Student: The target is a bacterial ACB domain-containing protein: MSDLQARFDQAQIDVKGLSERPANMTLLRLYALYKQGAEGDAHGDKPGFTDIVGRYKFEAWEGLKGTLQDEAKQKYIDLVEELKSGATT

The starting antibody Fv is: VH: QVQLVQSGAEVKKPGSSVKVSCKASGGDNDRSMNSWVRQAPGQGLEYLGYILALVGRARYNQKFKGRVTITADKSTSTAYMELSSLRSEDTAVYYCARYVVSVSTPDNTIYWGQGTMVTVSS VL: DVVMTQSPLSLPVTLGQPASISCRSSQSLLDKDGNTWVYWFQQRPGQSPRRLIYKNSNRDSGVPDRFSGSGSGTDFTLKISRVEAEDVGVYYCMQAVTDHKTFGQGTKLEIK

Co-folded model of the target and the binder:
């Protein structure tokens, strides 16, 4: 728990230091894994009709419904490590 | 500028299906929302649903309860609306509309297709 | 479903005179963030719909300033300060407070 949480927190810092901006789909996946890890299944009101970016973010998070928070944290860490190593964009 | 071009008019029998296409030209934008609206002759506008093509997630007007399917093909910049189990009441002009996030204006830009007449008759 | 009720359904207007179209919703269109989710569309004869007003009172790009939207709660109004020949068509309000968006019946504006 505390080790996983510490690695999750570090990954959030590391993602800000990436030398290249990830692809849009990867940015949505990072956001969704972060939210699922931090808050669990998607909740709250959907963004307004004209907030297209917000709607994309909410739908990406909704798509992870049922993923355990610790699982999402680990997937977030893994994705950030792939980005740091250049194994994905 | 984005142009939306829809597929041509169709005449269908009751119980069949129709699939209307809406191709965007003049630019592709991952940050767009593609929606569908219909208008029966002499009637008002009716919302069908939308798709967020980048993530492949669609939401529908519950009134159609599984008869409508909205999809997108990012490689061809084309959105589709399929309506199954057609009835005479489904006779309408079907419009696609695309909301695009603009970096040059404070609000989204909305583009409309020209409309596709679908006639359901026996 | 949120029901949107327009009045009048037919609106003959003399050129250069004002026009006013009313729309009433079956529930409040105000969200918890203070946005009011009412949209107004114009459909000229033989054309696709065109958005005029978004979120109650904001004119879309390219919409003349003679068009204005206002209202609160469940009562909303589209006004045209001076009707021009190009304004002939059908006007629709729409609610977007829910994903199941609904339109009013339409108001046909004609020059008499």
């Amino acid at each position: 728990m505390s080790d996983l949480q510490a690695r999750f927190d570090q990954a959030q810092i590391d993602v800000k230091g990436l030398s290249e901006r990830p692809a849009n789909m990867t940015l949505l996946r990072l956001y969704a894994l972060y939210k699922q890890g931090a808050e669990g299944d998607a909740h709250g009101d959907k963004p307004g009709f004209t907030d297209i970016v917000g709607r994309y973010k909410f739908e990406a998070w909704e798509g992870l419904k049922g993923t355990l928070q610790d699982e999402a944290k680990q997937k977030y860490i893994d994705l950030v490590e792939e980005l740091k190593s250049g194994a994905t964009t | 500028q984005v142009q939306l071009v829809q597929s041509g008019a169709e005449v269908k029998k009751p119980g069949s299906s129709v699939k209307v296409s809406c191709k965007a030209s003049g630019g592709d934008n991952d940050r767009s929302m593609n929606s569908w609206v219909r208008q029966a002759p002499g009637q008002g506008l009716e919302y069908l649903g939308y798709i967020l093509a980048l993530v492949g997630r669609a939401r529908y007007n519950q009134k159609f309860k599984g008869r409508v399917t909205i999809t997108a093909d990012k490689s061809t910049s084309t959105a589709y609306m399929e309506l199954s189990s057609l009835r005479s009441e489904d006779t309408a002009v079907y419009y696609c509309a695309r909301y695009v996030v603009s970096v040059s204006t404070p609000d989204n830009t909305i583009y409309w297709g020209q409309g596709t007449m679908v006639t359901v008759s026996s | 479903d949120v029901v949107m009720t327009q009045s009048p359904l037919s609106l003959p207007v003399t050129l250069g005179q004002p026009a006013s179209i009313s729309c009433r919703s079956s529930q409040s269109l105000l969200d918890k963030d203070g946005n009011t989710w009412v949209y107004w569309f114009q459909q000229r004869p033989g054309q696709s719909p065109r958005r005029l007003i978004y979120k109650n009172s904001n004119r879309d790009s390219g919409v003349p300033d003679r068009f204005s939207g206002s209202g609160s709660g469940t009562d909303f109004t589209l006004k045209i300060s001076r009707v021009e020949a190009e304004d002939v068509g059908v006007y629709y309000c729409m609610q977007a407070v829910t994903d199941h968006k609904t339109f009013g019946q339409g108001t046909k504006l004609e020059i008499k």

All structures and effects here are computed predictions, with nothing measured in a lab.

With each chain numbered sequentially, round one is heavy-chain D30S+L54M. D30 hydrogen-bonds to target N24, L54 rests against target M25, L28 and Y56, and both make backbone hydrogen bonds to Y56. What happens?

Tutor: The predicted effect is negative. No reliable pose emerges, so contacts cannot explain why.

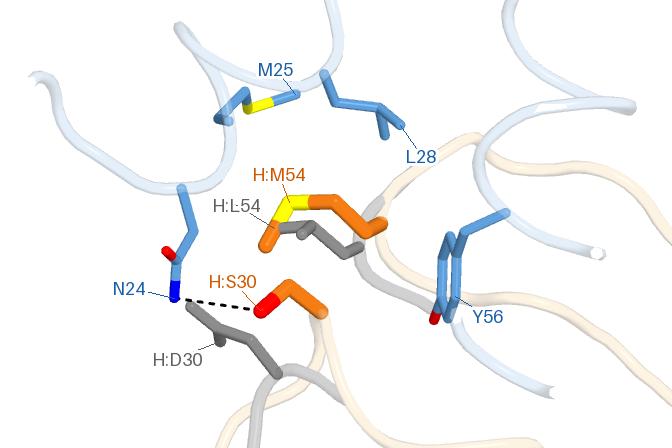
Heavy-chain D30S+L54M near target N24, M25, L28 and Y56, with old side chains gray, new ones orange and target residues blue. These views use one predicted model apiece and draw its polar contacts as dashes; the discussion ignores those that don't recur across predictions.

Student: And heavy-chain M33L+N108L? Both original residues touch target I52; M33 also meets target F49, and N108 hydrogen-bonds to the target's T50 backbone.

Tutor: Predicted binding is reduced, and the pose is uncertain. Leucine's side chain cannot make that hydrogen bond, which may contribute.

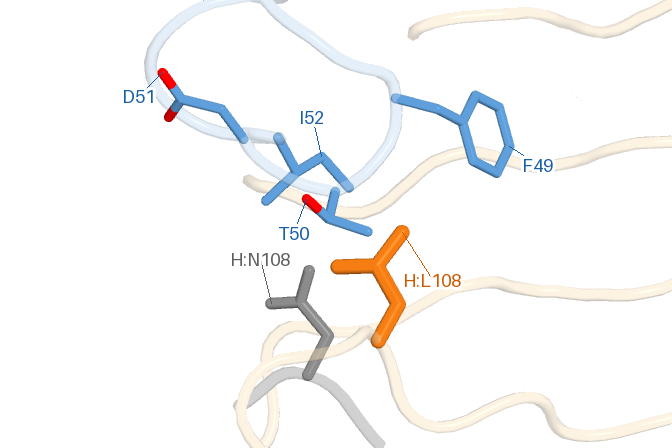
Heavy-chain N108L beside target F49, T50, D51 and I52.

Student: Round three pairs heavy-chain D30T, at the contact with target N24, with light-chain Y39T, whose tyrosine lies against target F49 and T50.

Tutor: The predicted effect is negative. Without a dependable pose, lost aromatic packing is only a possible cause.

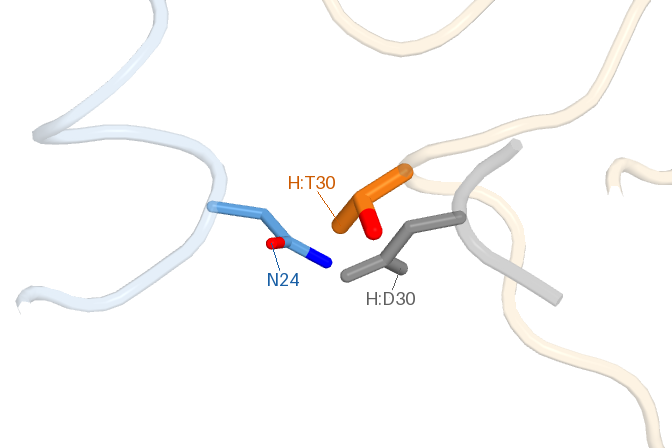
Heavy-chain D30T beside target N24.

Student: What about heavy-chain Y99T alone? This tyrosine also contacts target F49.

Tutor: It reduces predicted binding. The antibody's placement is unclear, but threonine is probably too small to replace the ring against F49.

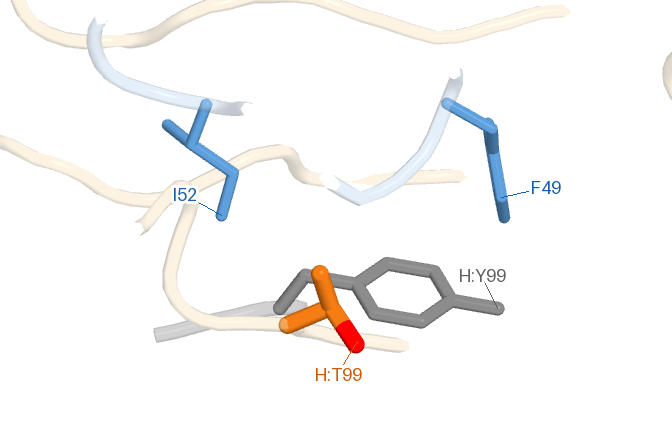
Heavy-chain Y99T, overlaid on the earlier pose, with target F49 and I52.

Student: Next is light-chain W37N+D99E. W37 covers target G48 and F49, while D99 forms salt bridges with target K46 and R55.

Tutor: Predicted binding is greatly improved, and this becomes the parent sequence. N37 only grazes target T50, while E99 keeps both bridges and adds contact with F49. Longer reach may help, as may removing the bulky tryptophan; this round cannot separate them.

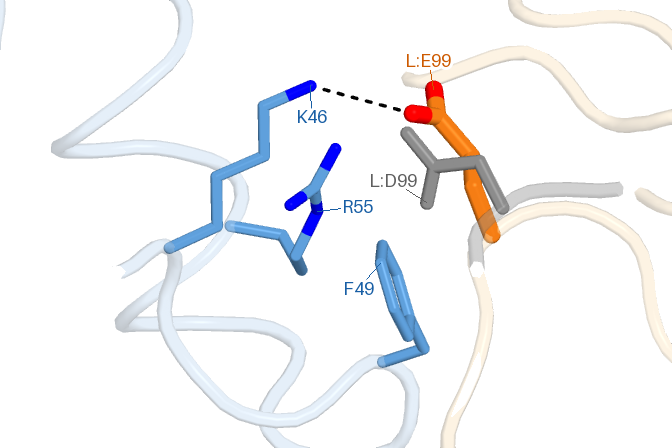
Light-chain D99E with target K46, F49 and R55.

Student: How does heavy-chain D30Q+N108M fare? The old residues hydrogen-bond to target N24 and the T50 backbone, respectively.

Tutor: The predicted effect is strongly negative. Q30 just brushes target N24 and Y56, and M108 lies against target F49, T50 and I52. Both hydrogen bonds disappear, and extra nonpolar contact apparently fails to compensate.

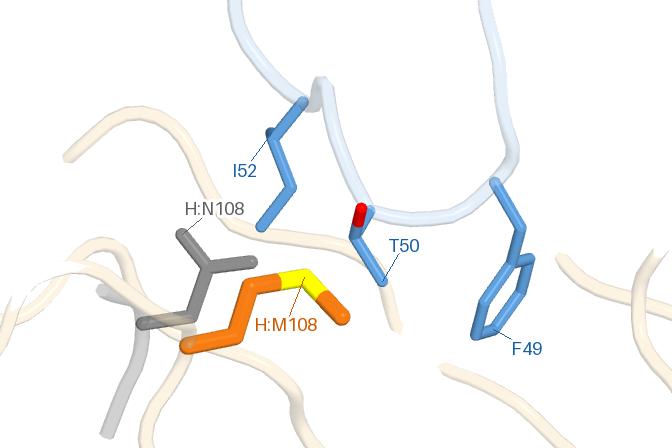
Heavy-chain N108M with target F49, T50 and I52.

Student: Light-chain V97G changes a residue with no consistent target contact. Does it matter?

Tutor: The predicted effect is positive, so G97 joins the parent sequence. It makes only faint contact with target G48. Glycine's small size or flexibility may help its loop settle against the target.

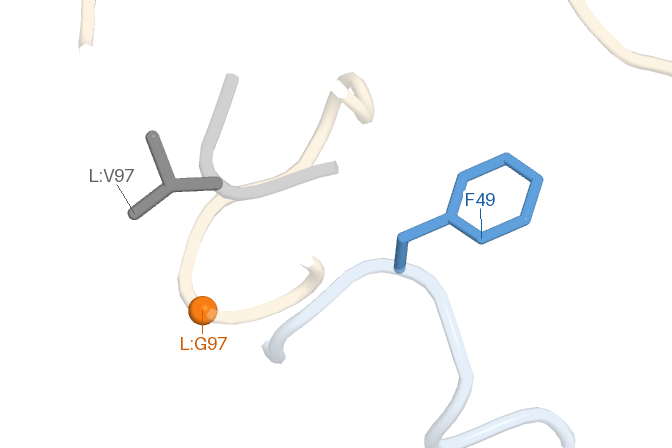
Light-chain V97G near target F49.

Student: Round eight combines heavy-chain N108L and light-chain E99D. N108 bonds to the target's T50 backbone; E99 lies along target K46 and R55, bridging to both.

Tutor: Predicted binding is sharply reduced. L108 touches target T50 and I52 without the hydrogen bond. D99 keeps both salt bridges but loses packing against R55. Either loss could matter.

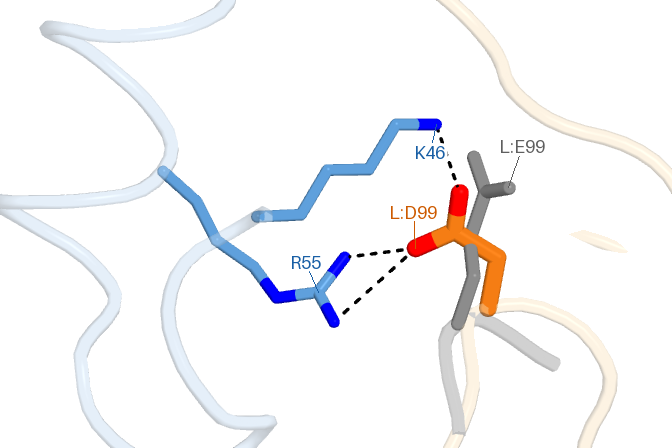
Light-chain E99D with target K46 and R55, the old binder overlaid on the new pose.

Student: And heavy-chain S35T+Y99E? Both original residues sit against target F49.

Tutor: This has a large negative predicted effect. T35 has no lasting contact, and E99 only skims target I52. A charged group probably suits this nonpolar patch poorly, though T35 may share responsibility.

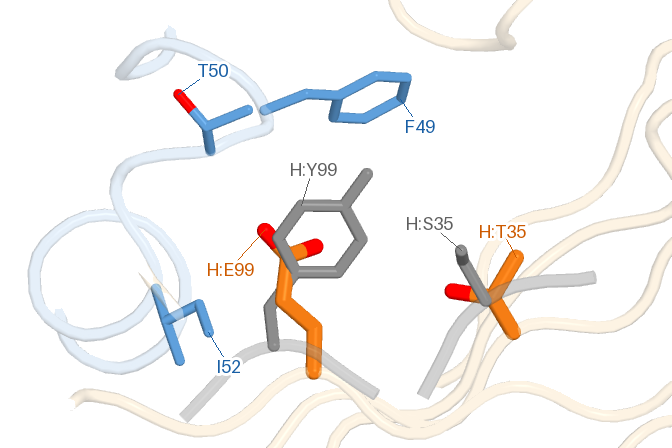
Heavy-chain S35T+Y99E with target F49, T50 and I52.

Student: Next come heavy-chain D30E and light-chain E99S. In the parent sequence, D30 now only brushes target N24 and Y56, while E99 pairs with target K46 and R55.

Tutor: Predicted binding is greatly reduced. E30 hydrogen-bonds to N24 and Y56, but S99 scarcely reaches R55. Losing the salt bridges plausibly outweighs those gains.

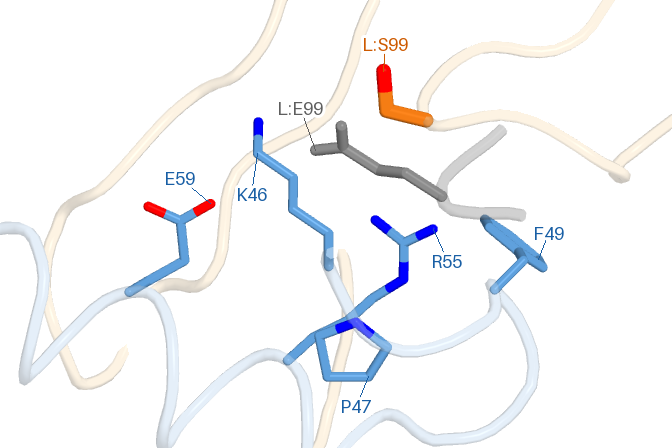
Light-chain E99S with target K46, P47, F49, R55 and E59.

Student: What about heavy-chain Y50Q with light-chain E99Q? Y50 contacts target F49 and hydrogen-bonds to target R55, one of E99's salt-bridge partners.

Tutor: The predicted effect is strongly negative. Q50 still meets F49 and Q99 grazes it, but neither holds R55. Glutamine resembles glutamate without the charge, so the missing salt bridges may again contribute.

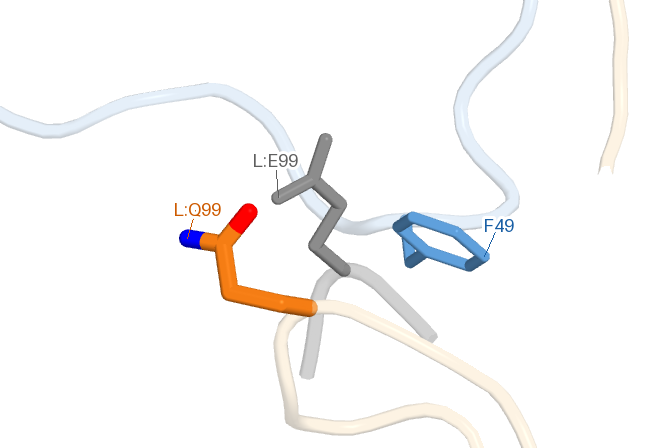
Light-chain E99Q near target F49, the old binder overlaid on the new pose.

Student: Round twelve is heavy-chain S35G+L54H. S35 touches target F49; L54 has packing and a backbone hydrogen bond with target Y56.

Tutor: Predicted binding is much reduced, with no trustworthy pose to explain it. Glycine might leave a gap, or histidine might be too polar here.

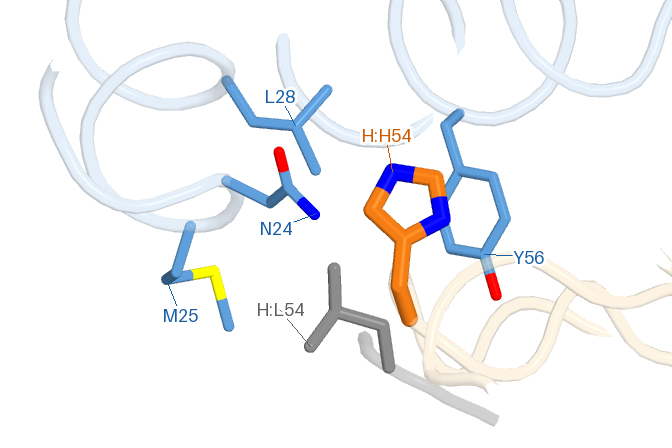
Heavy-chain L54H, overlaid on the earlier pose, with target N24, M25, L28 and Y56.

Student: And light-chain G97Q, replacing the glycine that lightly touches target G48?

Tutor: That sharply reduces predicted binding. Q97 finds no stable contact, the pose shifts, and heavy-chain M33 and Y47 lose contact with target F49. Since valine also ranks below glycine, this loop may accommodate side chains poorly here.

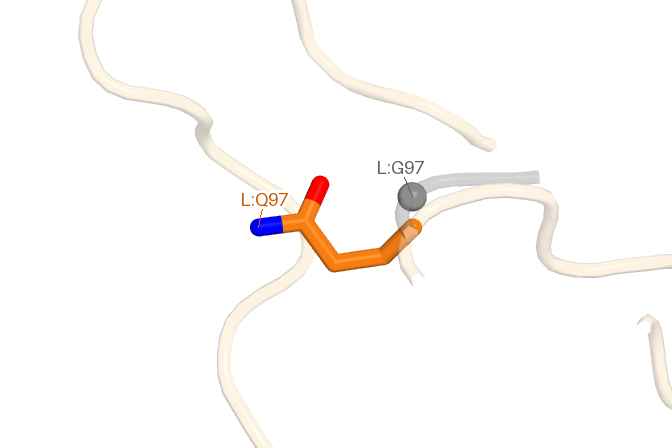
Light-chain G97Q, the old binder overlaid on the new pose, with no target residue close enough to draw.

Student: What follows from heavy-chain Y50D+A53W? Y50 rests against target F49 and R55, and A53 makes a backbone hydrogen bond to target Y56.

Tutor: A large negative predicted effect. D50 gains a salt bridge to R55 but loses the ring's packing, while W53 keeps the backbone bond. The bridge may be a poor substitute, or tryptophan may crowd the loop.

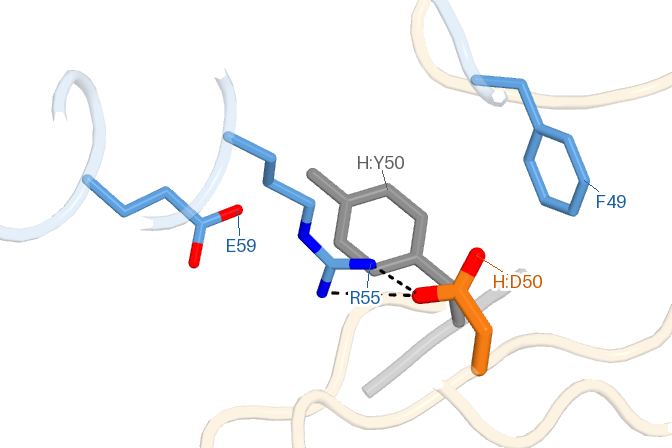
Heavy-chain Y50D with target F49, R55 and E59.

Student: And heavy-chain S35T+L52V? S35 meets target F49, and L52 nestles against target R55, Y56 and E59.

Tutor: Predicted binding is greatly reduced, and the pose is unresolved. Both replacements branch close to the backbone and might fit badly, but no contacts confirm this.

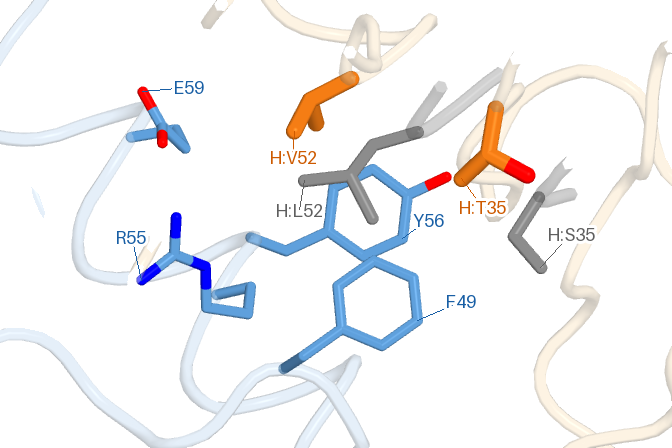
Heavy-chain S35T+L52V with target F49, R55, Y56 and E59.

Student: Round sixteen is heavy-chain V55L+R57L. V55 touches target M25 and Y56; R57 forms a salt bridge with target E59.

Tutor: Predicted binding is improved, and both mutations are kept. L55 additionally reaches target L28, while L57 stays against E59 without the bridge. Fuller coverage of the nonpolar helical surface may explain the gain, though neither mutation appears alone.

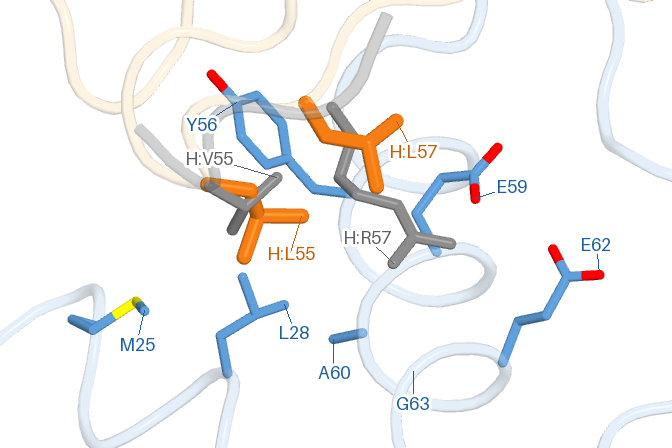
Heavy-chain V55L+R57L with target residues including M25, L28, Y56 and E59.

Student: Which design ranks best overall?

Tutor: The one carrying heavy-chain V55L+R57L and light-chain W37N+V97G+D99E. Its interface is confidently modelled, and predicted binding is greatly improved over the start. Its sequence is: VH: QVQLVQSGAEVKKPGSSVKVSCKASGGDNDRSMNSWVRQAPGQGLEYLGYILALLGLARYNQKFKGRVTITADKSTSTAYMELSSLRSEDTAVYYCARYVVSVSTPDNTIYWGQGTMVTVSS VL: DVVMTQSPLSLPVTLGQPASISCRSSQSLLDKDGNTNVYWFQQRPGQSPRRLIYKNSNRDSGVPDRFSGSGSGTDFTLKISRVEAEDVGVYYCMQAGTEHKTFGQGTKLEIK

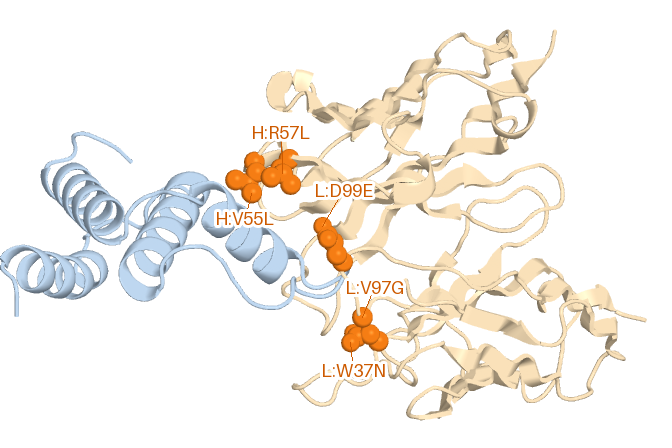
The final complex, with the target pale blue, the binder pale orange and side chains differing from the start as orange spheres.

Student: So what does this target want from a binder?

Tutor: The predictions favor surrounding target F49 with aromatic and nonpolar side chains: heavy-chain M33, Y47, Y50 and Y99, alongside small S35. Light-chain A96 and T98 add backbone hydrogen bonds to F49, with glycine preferred between them.

On the target's helices, they favor leucines at heavy-chain 52, 54, 55 and 57, covering target M25, L28, Y56 and E59. The preferred polar partners are light-chain E99 for target K46 and R55, heavy-chain N108 for the target's T50 backbone, and heavy-chain D30 for target N24.

Single mutations argue against losing the ring at heavy-chain 99 or adding bulk at light-chain 97. Paired mutations suggest, less certainly, avoiding a shorter or neutral residue at light-chain 99, a nonpolar one at heavy-chain 108, or loss of the ring at heavy-chain 50.